The target is a bacterial SnoaL-like domain-containing protein: MTDLNTIAQNYITAWNEGDADRRQALLEATFTEDVSYRDPIMQGDGHDGVAALIDGVQQRFAGFRFSLKGKPDGFADTIRFSWNLGPEGTESVIEGTDIGVIENGRLKSVTGFLDKVPAQ

The starting binder is a nanobody of 120 residues: EVQLVESGGGLVQPGGSLTLSCAASGFTFRILFEAWYRQAPGKKRELVAGIARSGSTHYDDSVKGRFTISRDNAKNSVYLQMNSLRAEDTAVYYCARLYQRGGYDFFAVWGQGTLVTVSS

Co-folded model of the target and the binder:
Amino acid sequence: MTDLNTIAQNYITAWNEGDADRRQALLEATFTEDVSYRDPIMQGDGHDGVAALIDGVQQRFAGFRFSLKGKPDGFADTIRFSWNLGPEGTESVIEGTDIGVIENGRLKSVTGFLDKVPAQ
Amino acid sequence: EVQLVESGGGLVQPGGSLTLSCAASGFTFRILFEAWYRQAPGKKRELVAGIARSGSTHYDDSVKGRFTISRDNAKNSVYLQMNSLRAEDTAVYYCARLYQRGGYDFFAVWGQGTLVTVSS
Repeated sequence: MTDLNTIAQNYITAWNEGDADRRQALLEATFTEDVSYRDPIMQGDGHDGVAALIDGVQQRFAGFRFSLKGKPDGFADTIRFSWNLGPEGTESVIEGTDIGVIENGRLKSVTGFLDKVPAQ
Repeated sequence: EVQLVESGGGLVQPGGSLTLSCAASGFTFRILFEAWYRQAPGKKRELVAGIARSGSTHYDDSVKGRFTISRDNAKNSVYLQMNSLRAEDTAVYYCARLYQRGGYDFFAVWGQGTLVTVSS
């Protein structure tokens, strides 16, 4: 079985990386070239598409960091993991859960859901 | 249109104090997070202090015990009390707010910045 924690942590690390060159290397290690990312807010395809999504989130949430919430699980080629987004050391502002499809140790697709958004 | 305007910056000697103010105008969106950031020459913009909608506060380690963030909802304002100022606190200070327009629509608004110079 592929190490699900490593895949989820690499994903989180890529979303937190602000340096373009280091981020590109993380994207190549974490996602297939034809990855598809979708959540209720945004979508993107390929490494360039995911890079643009990460950059946009980092601009909107400057100073916030993603972190894993709990332990990833999965079956067959499917991984599920949850995450927090917020200023380091404080309560999370947004929480979500991602469902990924793994191909040869890399994510081929990611579908995201938001578990916690600030109440109305 | 939403605007944030900082005030209170200036020249101060080491060990001195300043109070920064951030007044908001022109909008009615739900506020999720309010914060002060700073950017010194040649450095990335960094989070200094933040206050979540819940009232929970966050401080960068370099300012803990010296800076205090507070808000006055009636005046639609956020403050940063800066005590025991040091040369390394010299930076342009920006206030920022994370808003929720509706559903999953989140966006940040930034002020134009106020310069704080700590020098003998």

The site is built mostly from target loops: Pro40 and Ile41, Phe61 through Phe64, Pro87 through Glu91, and the tail from Val117 to Gln120, with Val93, Ile94 and Leu114 contributed by strands. The nanobody meets it with all three CDR loops and part of its framework. Residues are numbered sequentially along each chain, rather than by an antibody convention.

Every structure here is a computed model, and every effect on binding is predicted from those models, not measured. Each round makes one mutation in the working design, the best variant so far, and the mutation is carried forward only if it ranks better.

## Round 1: Position 104

In CDR3, Tyr104 lies against the target's Pro40, Ile41, Leu114 and Val117. What happens with leucine in place of Tyr104?

The variant ranks worse than the start. It cannot be placed reliably on the target, so its contacts are unknown. Leucine matches the nonpolar character of this patch, but may lack the reach and flat face of the ring.

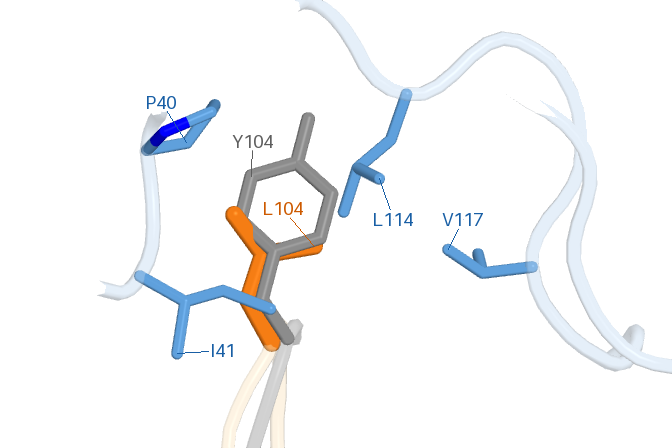
Leucine (orange) in place of Tyr104 (gray), with the target's Pro40, Ile41, Leu114 and Val117 in blue. Here and below, any dashes link polar atoms that lie close in one sampled model; the text goes by what most predictions agree on, which may be fewer bonds.

## Round 2: Position 33

Phe33, in CDR1, rests on the target's Phe64 and Pro87. How does isoleucine in place of Phe33 fare?

This mutation is predicted to diminish binding, and the modelled complex is too uncertain to read. Aromatic rings fit well against both proline and other rings, a fit that a branched side chain probably cannot copy.

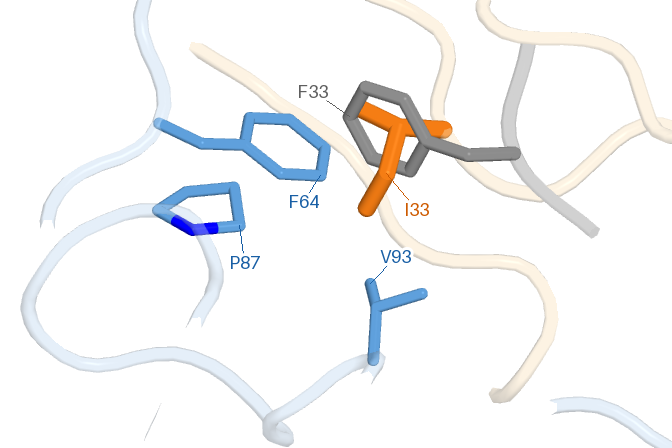
Isoleucine in place of Phe33, beside target residues Phe64, Pro87 and Val93.

## Round 3: Position 103

Gly103 of CDR3 has no side chain and no lasting contact with the target. What does leucine in place of Gly103 do?

It is predicted to boost binding, and it enters the working design. The leucine leans on the target's Val117, while the binder's Gln100 gains contact with target Pro118. Added nonpolar contact may be the reason, though replacing a flexible glycine could also steady the loop.

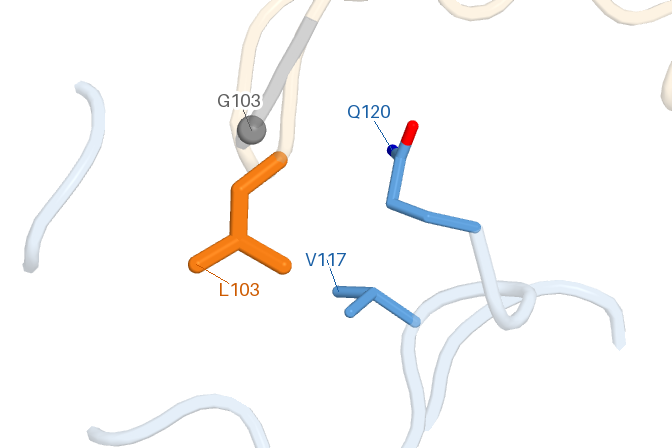
Leucine in place of Gly103, near the target's Val117 and Gln120.

## Round 4: Position 30

Arg30, in CDR1, touches the target's Ala119 and hydrogen-bonds to its backbone. Where does tryptophan in place of Arg30 rank?

It ranks better, so Trp30 is carried forward with Leu103. The ring lies against Ala119 without the hydrogen bond, and the binder's Gln100 shifts its contact and backbone hydrogen bond from target Pro118 to Ala119. These exchanges do not clearly explain the gain, which could come from removing arginine as much as from adding tryptophan.

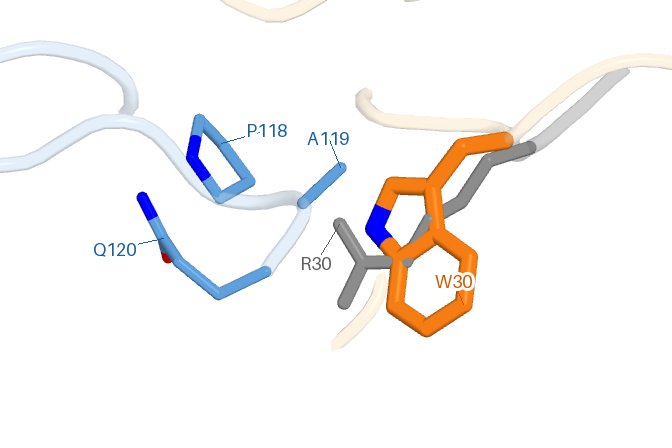
Tryptophan in place of Arg30, with the target's Pro118, Ala119 and Gln120.

## Round 5: Position 56

Ser56 of CDR2 only grazes the target's Thr90 and Glu91. What comes of arginine in place of Ser56?

Predicted binding diminishes, and the serine stays. Arginine reaches Glu91 but forms no salt bridge in the model, and the binder's Leu47 loses touch with target Gly63. A nearby opposite charge is apparently not enough to pay for confining a long, flexible side chain.

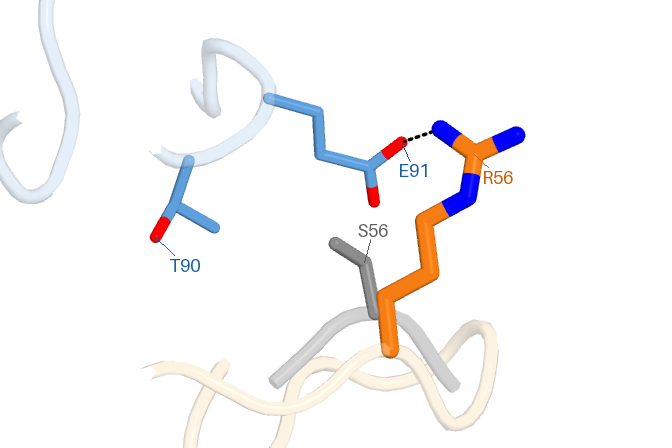
Arginine in place of Ser56, next to the target's Thr90 and Glu91.

## Round 6: Position 58

Also in CDR2, His58 sits against the target's Pro87 and Thr90, with hydrogen bonds to Thr90 and the backbone of Glu88. How does phenylalanine in place of His58 compare?

The two rank about the same, and histidine is retained. Phenylalanine still meets Pro87 and Thr90 but gives up the hydrogen bonds. This suggests that the ring's fit matters most, or that a less polar ring makes up for the lost bonds.

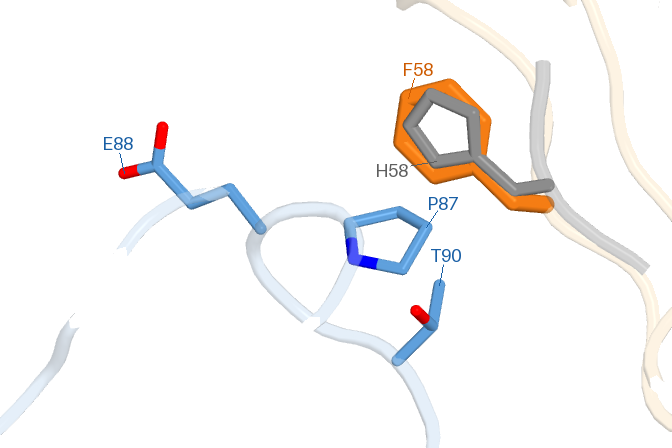
Phenylalanine in place of His58, with target residues Pro87, Glu88 and Thr90.

## Round 7: Position 98

Near the base of CDR3, Leu98 nestles against the target's Phe61 and Phe64. What is the effect of threonine in place of Leu98?

The design ranks far worse, and no dependable arrangement of the two proteins emerges. Threonine is shorter and carries a hydroxyl, so it would likely leave a gap and put a polar group beside the target's oily rings.

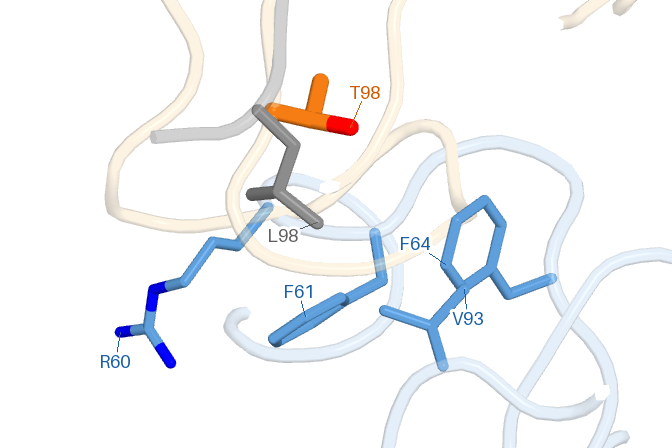
Threonine in place of Leu98, overlaid on the earlier design's pose, with the target's Arg60, Phe61, Phe64 and Val93.

## Round 8: Position 104

In the current working design, Tyr104 of CDR3 covers the target's Pro40, Ile41 and Leu114. What about isoleucine in place of Tyr104?

Isoleucine ranks worse and is set aside. It keeps Pro40 and Leu114 within reach but loses Ile41, as might be expected of a side chain too compact to span the patch.

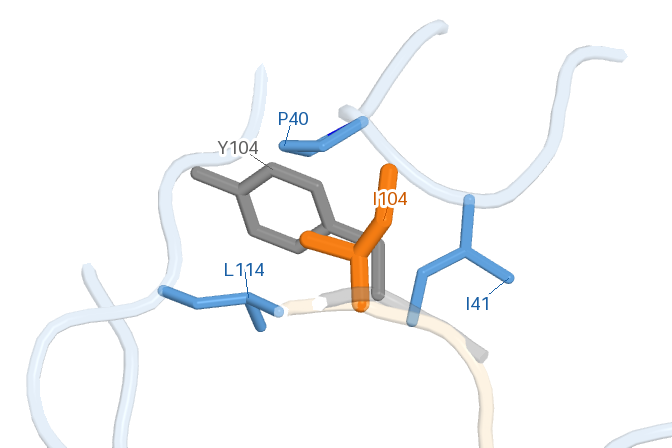
Isoleucine in place of Tyr104, beside the target's Pro40, Ile41 and Leu114.

## Round 9: Position 57

Thr57, in CDR2, makes only glancing contact with the target's Thr90. Which way, if any, does valine in place of Thr57 move the ranking?

The ranking is essentially unchanged, so threonine remains. Valine brushes Thr90 just as lightly. The two side chains have nearly the same shape, and exchanging a hydroxyl for a methyl probably matters little at the margin of the interface.

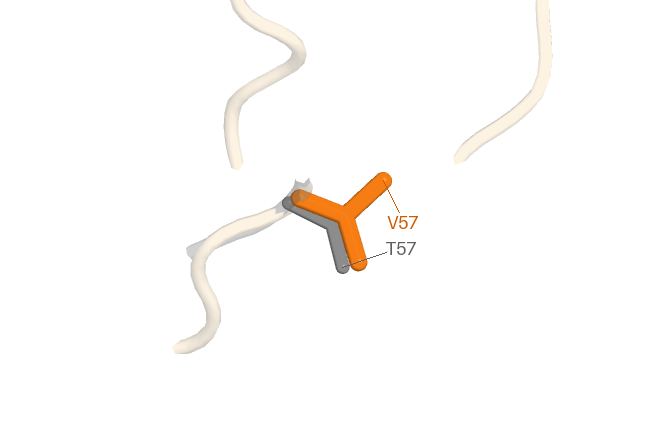
Valine in place of Thr57, with no target residue close enough to be drawn.

## Round 10: Position 100

Gln100 of CDR3 lies along the target's Ala119 and hydrogen-bonds to its backbone. What follows from phenylalanine in place of Gln100?

The mutation is predicted to diminish binding sharply. The ring contacts the target's Pro118 and Gln120 instead, and the binder's Phe106 also picks up Pro118. Phenylalanine's side chain cannot hydrogen-bond as glutamine's does, so the tail's exposed backbone may be left without a partner, or the ring may simply be too bulky.

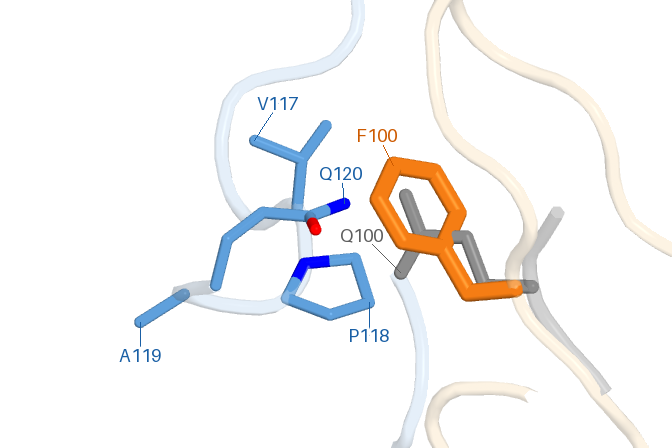
Phenylalanine in place of Gln100, along the target's Val117, Pro118, Ala119 and Gln120.

## Round 11: Position 98

The target partners of CDR3's Leu98, Phe61 and Phe64, are both aromatic. How does the design do with phenylalanine in place of Leu98?

It ranks far worse. The new ring meets the same partners, but elsewhere the binder's Trp110 leaves target Ala62, its His58 loses the hydrogen bond to target Thr90, and its Ala52 comes against target Glu91. Such scattered changes suggest that the larger side chain nudges the whole nanobody. With threonine also disfavored, size seems to matter in both directions.

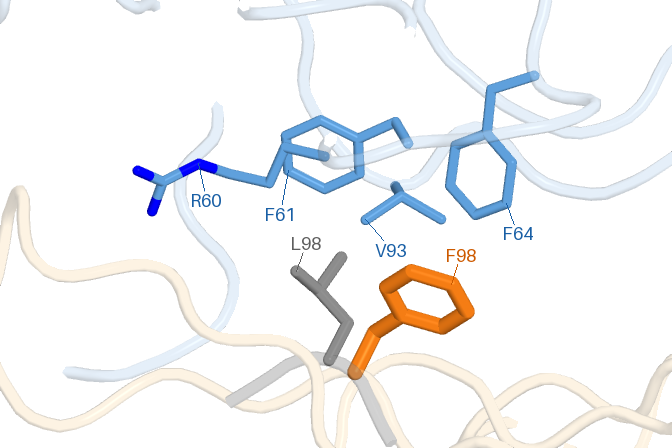
Phenylalanine in place of Leu98, among the target's Arg60, Phe61, Phe64 and Val93.

## Round 12: Position 33

Phe33 of CDR1 still touches the target's Phe64 and Pro87. Now that the binder carries Trp30 and Leu103, what does isoleucine in place of Phe33 bring?

This time predicted binding diminishes greatly, and again the nanobody's position is uncertain. The mutations near the target's tail do not appear to compensate for losing this ring.

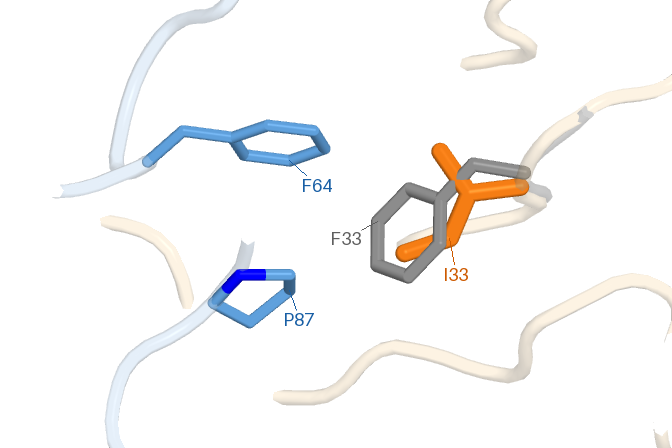
Isoleucine in place of Phe33, with the target's Phe64 and Pro87.

## Round 13: Position 33

Against the same target pair, Phe64 and Pro87, what happens with valine in place of Phe33?

Valine ranks far worse than the working design and yields no trustworthy picture of the interface. Like isoleucine, it is nonpolar and branches close to the backbone. Together they suggest that this position needs the breadth of a ring as well as its oiliness.

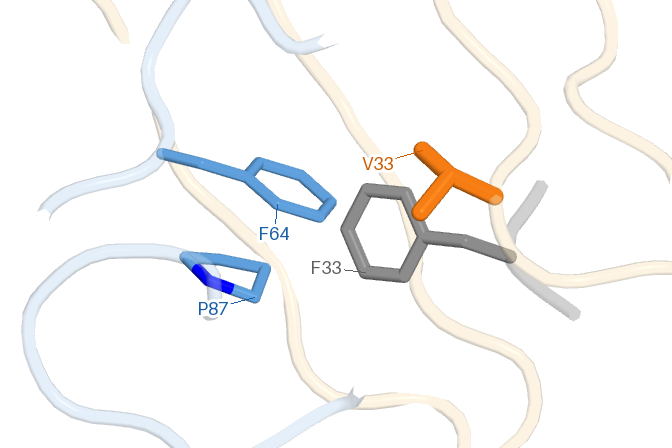
Valine in place of Phe33, near target residues Phe64 and Pro87.

## Round 14: Position 30

Trp30, in CDR1, rests against the target's Ala119. Where does serine in place of Trp30 leave the design?

It comes out about level, and tryptophan stays. Serine hardly reaches Ala119, and the binder's Gln100 loses its contact and hydrogen bond with that residue. Since such different side chains rank alike, the gain in round 4 may owe more to the departure of arginine than to the ring.

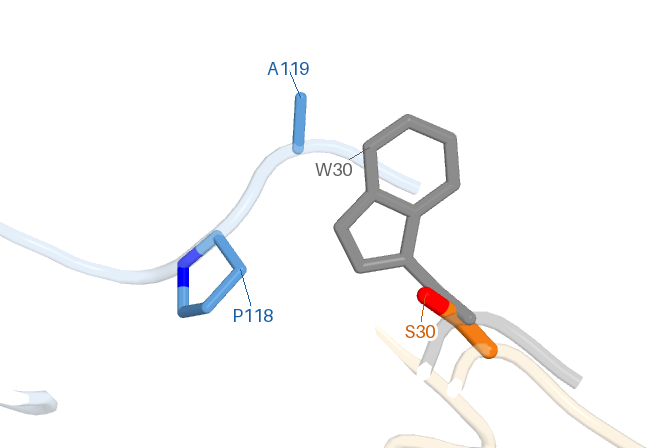
Serine in place of Trp30, beside the target's Pro118 and Ala119.

## Round 15: Position 103

Leu103 of CDR3 now just skims the target's Val117 and Gln120. What does isoleucine in place of Leu103 do?

Predicted binding holds roughly steady, and leucine is kept. Isoleucine makes only faint contact with Val117. At so loose a contact, it probably makes little difference where the side chain branches.

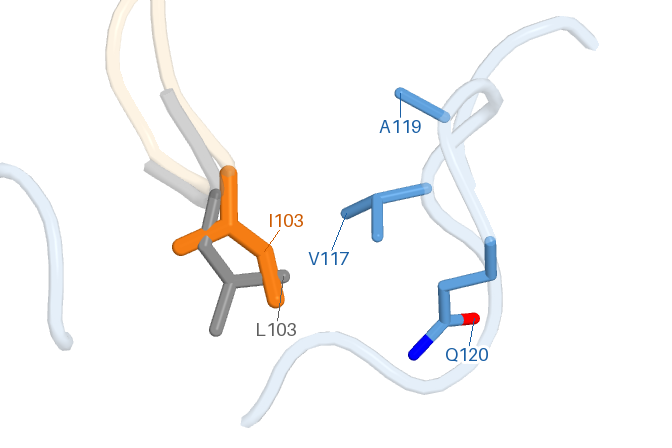
Isoleucine in place of Leu103, with the target's Val117, Ala119 and Gln120.

## Round 16: Position 104

Next door in CDR3, Tyr104 spans the target's Pro40, Ile41 and Leu114. How does a long, flexible methionine in place of Tyr104 fare?

It is predicted to diminish binding by a wide margin. Methionine touches the same target residues, so the contacts alone do not explain the result. A rigid, flat ring may cover them more closely, with less freedom to lose on binding.

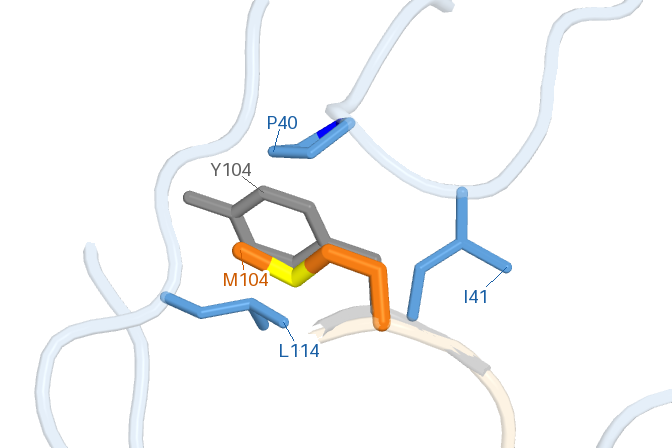
Methionine in place of Tyr104, with target residues Pro40, Ile41 and Leu114.

## Round 17: Position 104

Tyr104 remains on the target's Pro40, Ile41 and Leu114, but the working design has changed since round 1. What does leucine in place of Tyr104 give now?

The variant ranks far worse. Leucine reaches Pro40 and Ile41 but not Leu114. The binder's Gln100 also leaves target Ala119 to hydrogen-bond with the backbone of Pro118, which the binder's Phe106 now touches. Leucine, isoleucine and methionine all fall behind tyrosine, pointing to its ring, although its hydroxyl is never tested separately.

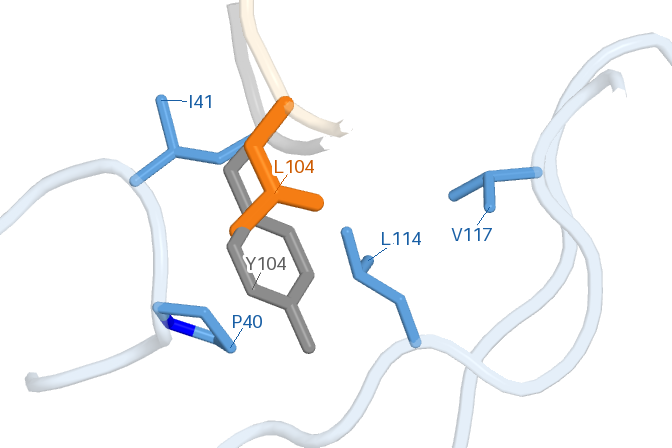
Leucine in place of Tyr104, near the target's Pro40, Ile41, Leu114 and Val117.

## Round 18: Position 52

Ala52, in CDR2, has no consistent contact with the target. What is the effect of leucine in place of Ala52?

The mutation is predicted to boost binding strongly and joins the working design. Leucine settles against the target's Pro87, Thr90 and Glu91, probably filling space that alanine leaves empty. Even threonine and glutamate offer carbon surfaces to a nonpolar neighbor.

Other shifts may contribute. The binder's Lys44 gains a salt bridge to target Asp19, its His58 a contact with target Glu88, and its Gln100 a hydrogen bond to the target backbone at Pro118. Meanwhile, the binder's Trp30, Leu32 and Leu47 stop resting on the target's Ala119, Val93 and Pro87, respectively.

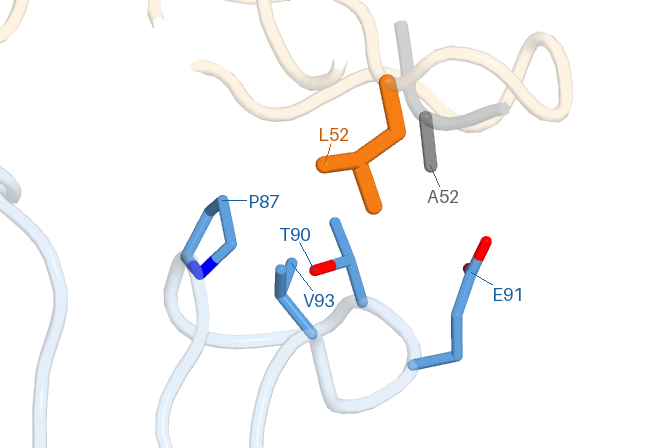
Leucine in place of Ala52, with the target's Pro87, Thr90, Glu91 and Val93.

## Round 19: Position 52

Leu52 of CDR2 lies on a partly polar stretch of the target: Pro87, Thr90 and Glu91. How does threonine in place of Leu52 compare?

Threonine ranks far worse, so leucine stays. It hydrogen-bonds to Glu91 but loses leucine's close fit along the loop. The contacts just gained by the binder's Lys44, His58 and Gln100 disappear, while its Trp30 meets target Pro118 and Ala119 and its Leu32 returns to target Val93. The hydrogen bond seems a poor trade for nonpolar bulk here.

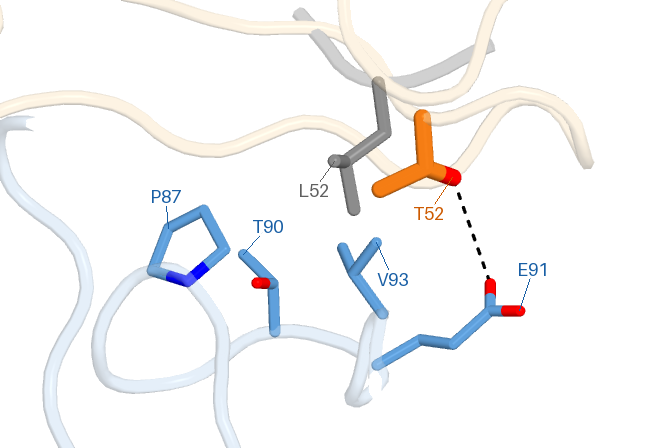
Threonine in place of Leu52, beside target residues Pro87, Thr90, Glu91 and Val93.

## The resulting design

The best design overall carries tryptophan in place of Arg30, leucine in place of Ala52 and leucine in place of Gly103. It ranks far better than the start, and its interface is predicted with confidence.

Its sequence is: EVQLVESGGGLVQPGGSLTLSCAASGFTFWILFEAWYRQAPGKKRELVAGILRSGSTHYDDSVKGRFTISRDNAKNSVYLQMNSLRAEDTAVYYCARLYQRGLYDFFAVWGQGTLVTVSS

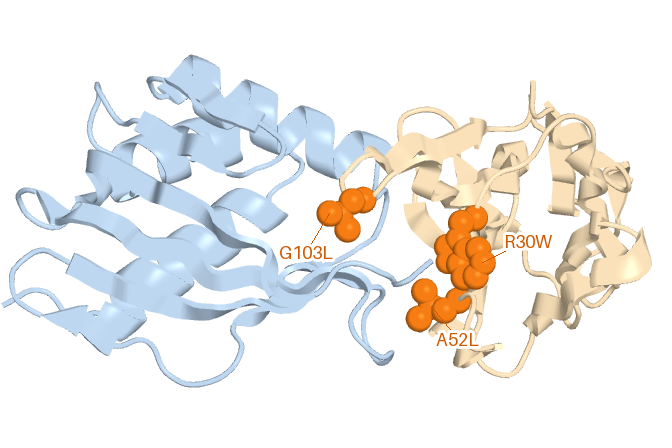
The whole final complex, with the target pale blue, the binder pale orange and the side chains that differ from the start as orange spheres.

What, then, does this target want from a binder? The predictions favor nonpolar side chains of particular shapes: phenylalanine at binder position 33 against target Phe64 and Pro87, tyrosine at 104 across target Pro40, Ile41 and Leu114, leucine at 98 against target Phe61 and Phe64, and leucine at 52 along target Pro87, Thr90 and Glu91. At position 100 they strongly prefer glutamine, which can hydrogen-bond to the backbone of the target's tail, over phenylalanine.

Other binder positions are more forgiving. Leucine or isoleucine serves at 103, tryptophan or serine at 30, histidine or phenylalanine at 58, and threonine or valine at 57. The predictions weigh against arginine at 30 or 56, aliphatic substitutes for the rings at 33 and 104, a short side chain at 52, and either a small polar residue or a bulky ring at 98.